Student: The target is a DUF3558 domain-containing protein from Streptomyces sp. CB03238: MDSLCRLSKPLTLTIAGMTLLTVVSCDTSSPEVPASMCGTRIEPGLSRPLLEPLGEFDEFNRLDPEHPKTAPCVVSVDGDPALRFRLAFHSESPDLMKWANESSIVGLTNPSVIDLGFEASVVGNEGAIATEACRTAEGDRLTLSVVAPRVPPAKENLRPAIEKFMKAYMNNTIAMLGCGGTKR

The starting design is a 66-residue minibinder: QREEELRRFFRRKFRAFIRAARERGGVDREARRAFSREVFRRAIDDGNDYFFDEMSGFMAELRRLQ

Backbone model:
């Protein structure tokens, strides 16, 4: 049971009669959509539309335990960046539409203001940016950007999925960071 | 300086990877994963957030070589 997948050598001639169809059978499963990305829990059903086609996931998180608010982070599928996250802490409210139109890092195609329940949010064809009040040692506001580089910039049909993803992911990130906690 | 060393490291690795991909007529999945891990691990180890952002952008461009 636990050993079937580690049969090492006579792989070709022993398929008949003993083993089933797929030789890698016992642990051959579809790649699972991560339930957590870049330190934030997220329902797999919300992530899946942005991560397809699926494959082997890797995460590259610039996490620093002594400075836990450090981003960026990239989730890749088969070595291809599928989601790029960036956290930034500010004292002042950023102009998200200006970032979406002008930034080479977090810029979006066809950006528009949308209400996701945060201080500000912008959605484009391939990503979103949101800002919310979040008092920490690093500042009074948190801005999170999410870009899905595999979404073609002209493809508008994923905007609803991006909105749902950002609403949940930003809320979960805020909860994880404990925004609205102690003043310094 | 560390940032300049990171850029030289990336340029060297990227050129070699692109050359191999063009000889092969494309980028195979395993090679892309290996390259991605090597580059991002180096950026993480050296602790340069700006370089990390640059690497994510360059890696996104790689899919256009297929």

Where do they meet?

Tutor: The binder's second and third helices lie across target strands and loops. There the target offers nonpolar F60, P72, V74 and P81, acidic D58, D78 and D80, and basic R62, R84 and R86. All structures here are computed, so every binding effect is a prediction, not a measurement.

Student: Is the binder mutant with R29Q and F52W better, worse, or the same?

Tutor: Far worse, as predicted, with no reliable docking. R29 starts with a salt bridge to target D78, and F52 rests on target F60, P72, C73 and V74. Glutamine lacks the charge and tryptophan may be too bulky; either could be responsible.

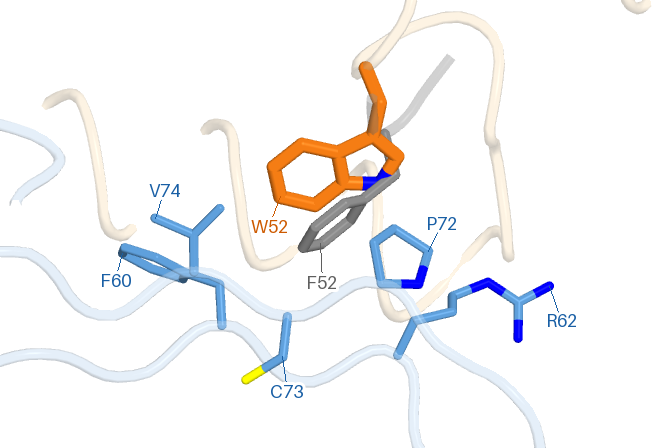
F52W near target F60, P72 and V74, overlaid on the earlier pose, with the old side chain gray, the new orange and target residues blue. Here and below, any dashes link polar atoms that lie close in one sampled model; a bond that most other predictions lack is treated as absent in the text.

Student: Do R32L and F40K strengthen or weaken the complex?

Tutor: They weaken it in the prediction, leaving its arrangement uncertain. R32 originally touches target G79 and D80, and F40 covers target F60 and V74. Removing a charge near an acid could hurt, as could placing one on a nonpolar patch.

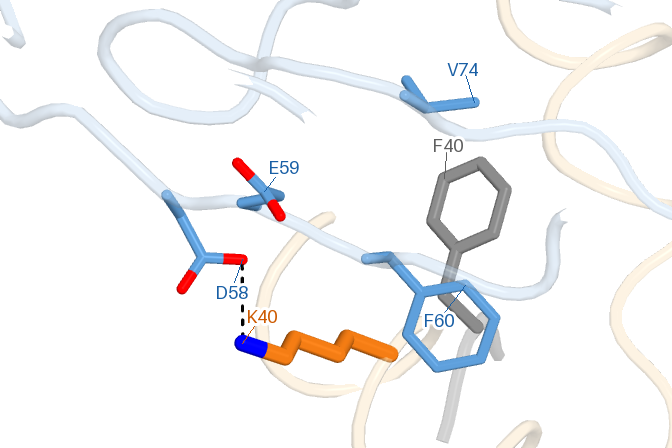
F40K beside target F60 and V74.

Student: Should I expect R7E with F40Y to boost binding?

Tutor: Yes, a boost is predicted, making this the best design so far. Tyrosine keeps the ring against target F60 and V74, while position 7, in the first helix, has no lasting target contact either way. The contacts don't explain the gain or say which mutation supplies it.

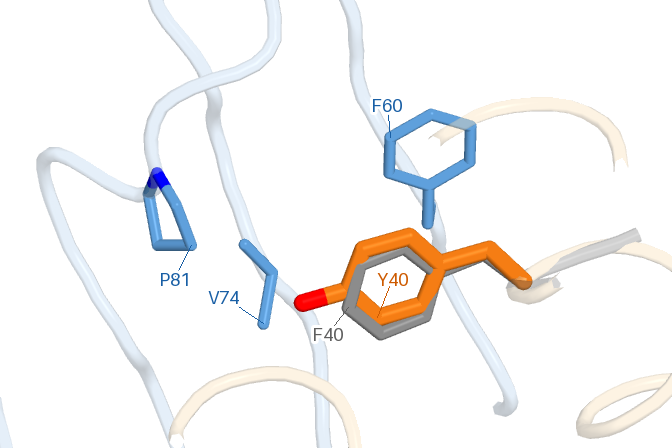
F40Y with target F60, V74 and P81.

Student: Does S36A leave affinity intact?

Tutor: No, predicted affinity drops, so serine stays. Both residues touch target G79 from the second helix, and the contacts don't reveal why losing the hydroxyl matters.

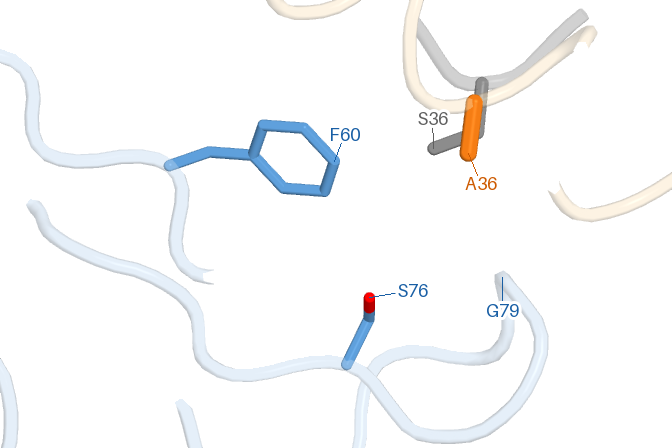
S36A near target F60 and G79.

Student: Quick check on D53L with R63Y: gain, loss, or wash?

Tutor: A predicted loss. In the third helix, D53 forms a salt bridge with target R86, while R63 forms one with target D80 and hydrogen-bonds to the target's P149 backbone. L53 adds contacts with target P72 and R84, and Y63 still touches D80, but that apparently cannot replace the lost polar pairings.

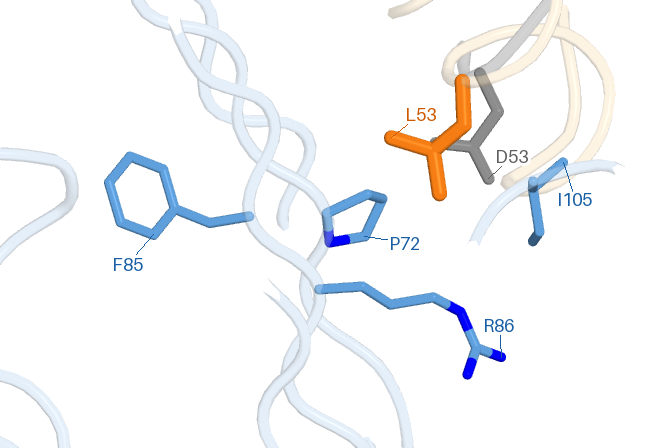
D53L among target P72, R86 and I105.

Student: Is the mutant with R32P and R33Q an upgrade or a downgrade?

Tutor: A large predicted downgrade, without a dependable pose. In the best design so far, R32 hydrogen-bonds to the backbone of target D78, and R33 pairs with target D58. Both charges disappear beside an acidic surface, and proline may also distort the helix.

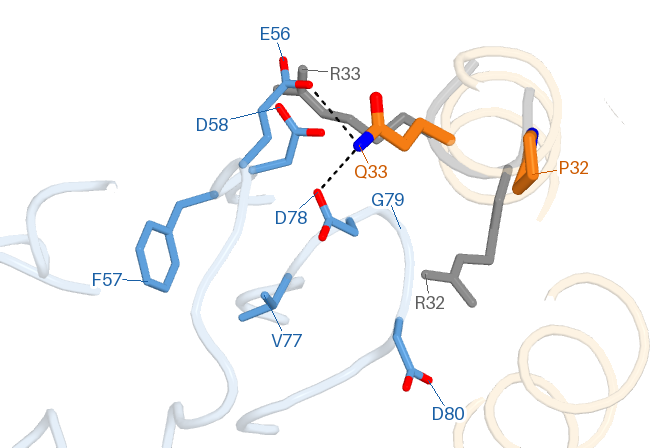
R32P and R33Q facing target D58, D78 and G79.

Student: Is R29H better, worse, or the same as the best design so far?

Tutor: Far worse in the model, which finds no convincing placement. Histidine is shorter than arginine and mostly neutral, so it probably cannot sustain the salt bridge to target D78.

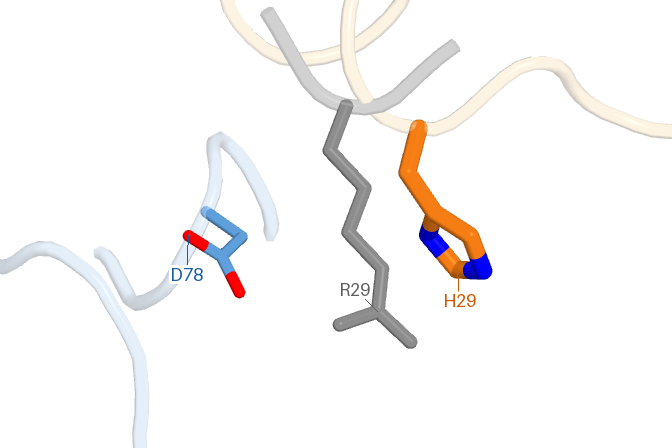
R29H beside target D78.

Student: Do R33N and R63Y strengthen or weaken the complex?

Tutor: They are predicted to weaken it greatly, and the docking becomes uncertain. The arginines pair with target D58 and D80, respectively, and neither replacement is charged. The earlier mutant containing R63Y still docks, which casts suspicion on R33N without isolating it.

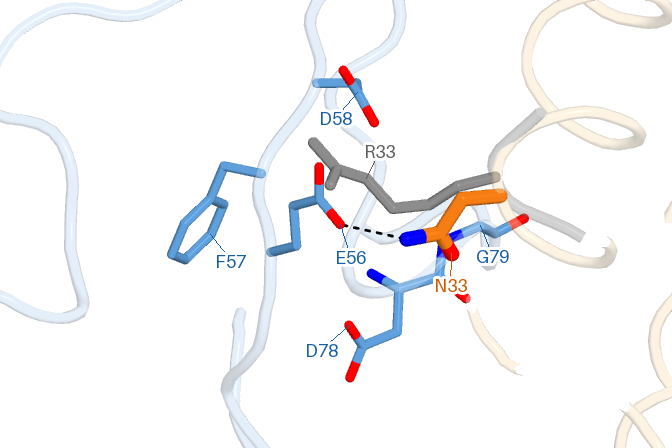
R33N near target E56, D58 and D78.

Student: Should I expect S56T to boost binding?

Tutor: Yes, a large boost is predicted, and this becomes the best design so far. From the third helix, serine only grazes target V74, P81 and R84, whereas threonine sits firmly against them. Its extra methyl group plausibly fills a gap. Binder A43 also gains a backbone hydrogen bond with target R62.

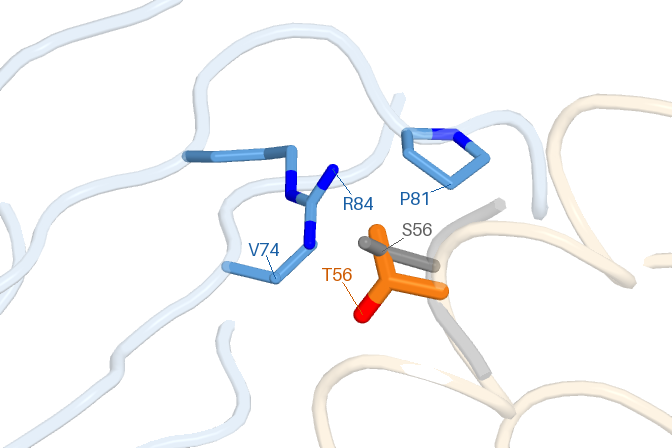
S56T with target V74, P81 and R84.

Student: Do D28T and G57N leave affinity intact?

Tutor: Predicted affinity actually increases, so both join the best design so far. Loop position 28 stays out of regular contact. G57 has no steady partner, but N57 hydrogen-bonds to target R84. That may help, though the mutations aren't separated. Meanwhile, binder Y40 loses touch with target V74, and binder A43 and G47 lose their backbone hydrogen bonds with target R62.

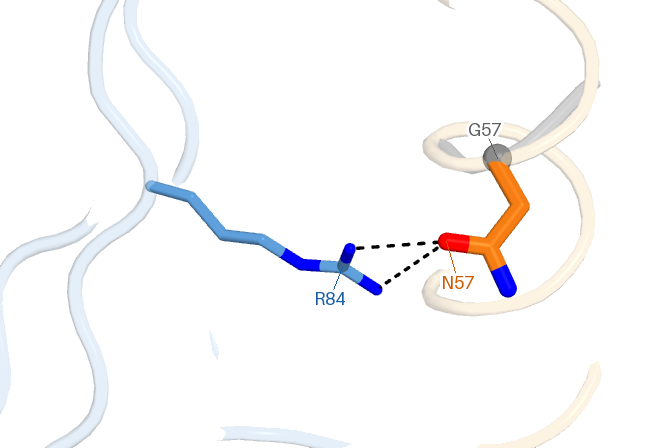
G57N beside target R84.

Student: Y40K: gain, loss, or wash?

Tutor: A large predicted loss, with no trustworthy pose. Tyrosine lies against target F60, and a flexible, charged lysine presumably cannot replace that ring. This fits the earlier decline with F40K.

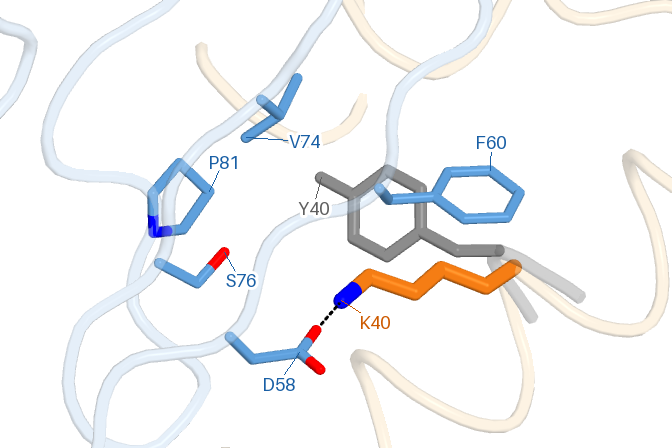
Y40K near target F60 and V74.

Student: Is R29K with N48S an upgrade or a downgrade?

Tutor: Neither; it is a predicted sideways move and isn't kept. Lysine preserves the salt bridge to target D78. Loop position 48 goes from no steady contact to brushing target R62, and binder Y40 regains target V74, without evident benefit.

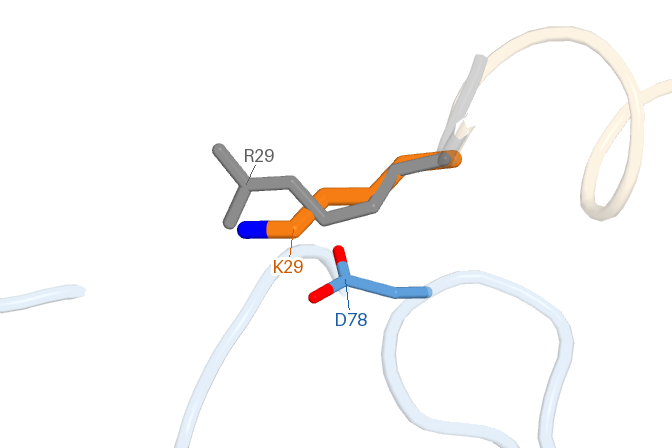
R29K next to target D78.

Student: Is R29M with S36T better, worse, or the same?

Tutor: Far worse by prediction, and the binder shifts position. M29 touches target D78 but cannot form a salt bridge. T36 presses on target F60 and G79, which serine only skims, and hydrogen-bonds to G79's backbone. Lost charge fits the other results at 29, though threonine could contribute.

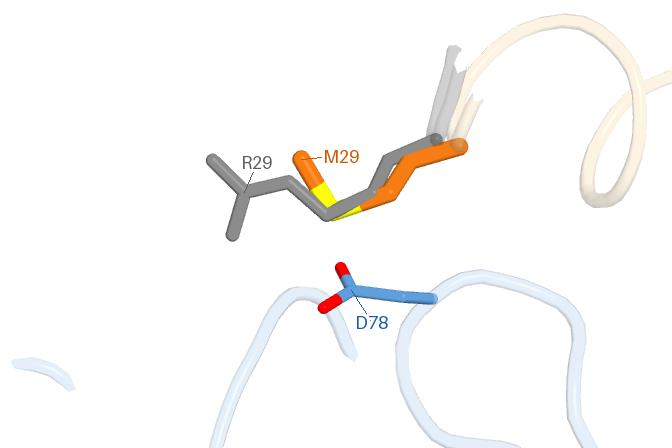
R29M beside target D78.

Student: Do S36A and A60I strengthen or weaken the complex?

Tutor: Neither, as modelled, so neither is kept. A36 rests on target F60 but leaves G79. In the third helix, I60 settles against target P81 and P149, which alanine hardly reaches. That might offset a cost from S36A, but the design has changed since S36A appeared alone.

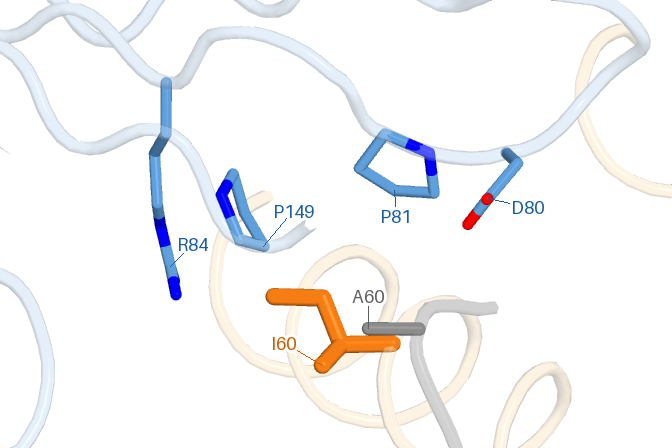
A60I near target D80, P81 and P149.

Student: Should I expect R29K alone to boost binding?

Tutor: No, little change is predicted, and arginine stays. Lysine touches target D78, this time without a salt bridge. Positive charge nearby may therefore matter more than that exact pairing.

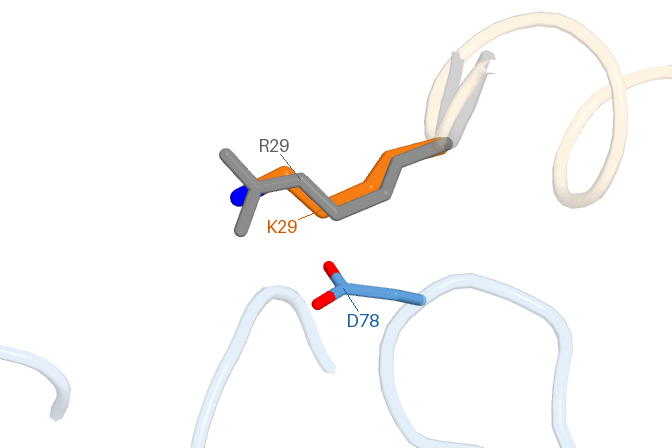
R29K with target D78.

Student: Which design is best overall?

Tutor: The one carrying R7E, D28T, F40Y, S56T and G57N. It has a confidently modelled interface and is predicted to bind far better than the start: QREEELERFFRRKFRAFIRAARERGGVTREARRAFSREVYRRAIDDGNDYFFDEMTNFMAELRRLQ

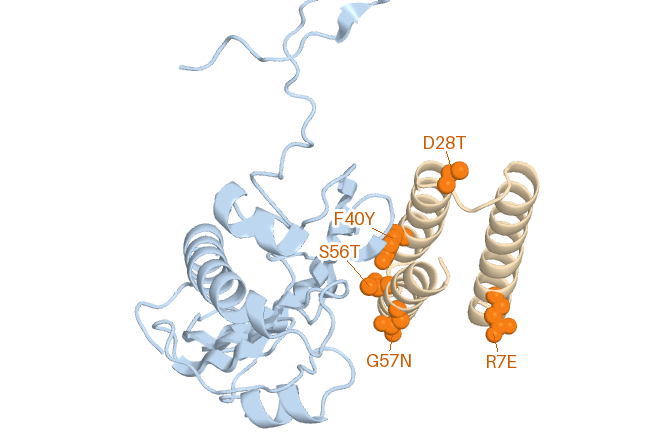
The final complex, with the target pale blue, the binder pale orange and side chains that differ from the start as orange spheres.

Student: What does this target want from a binder?

Tutor: The predictions favor a nonpolar center surrounded by complementary charges. Binder position 40 wants an aromatic ring against target F60, with I44 and F52 alongside, and position 56 prefers threonine to serine against target V74 and P81.

Position 29 wants arginine or lysine near target D78. The best design also keeps R32 at that loop, R33 and R37 at target D58, and R63 at target D80. Its D49, D53 and N57 meet the target's R62, R84 and R86. Support for these other positions comes from contacts or paired mutations, so it is less direct.

The predictions argue against lysine at 40, neutral residues at 29, alanine alone at 36, and trading salt bridges for extra nonpolar contact.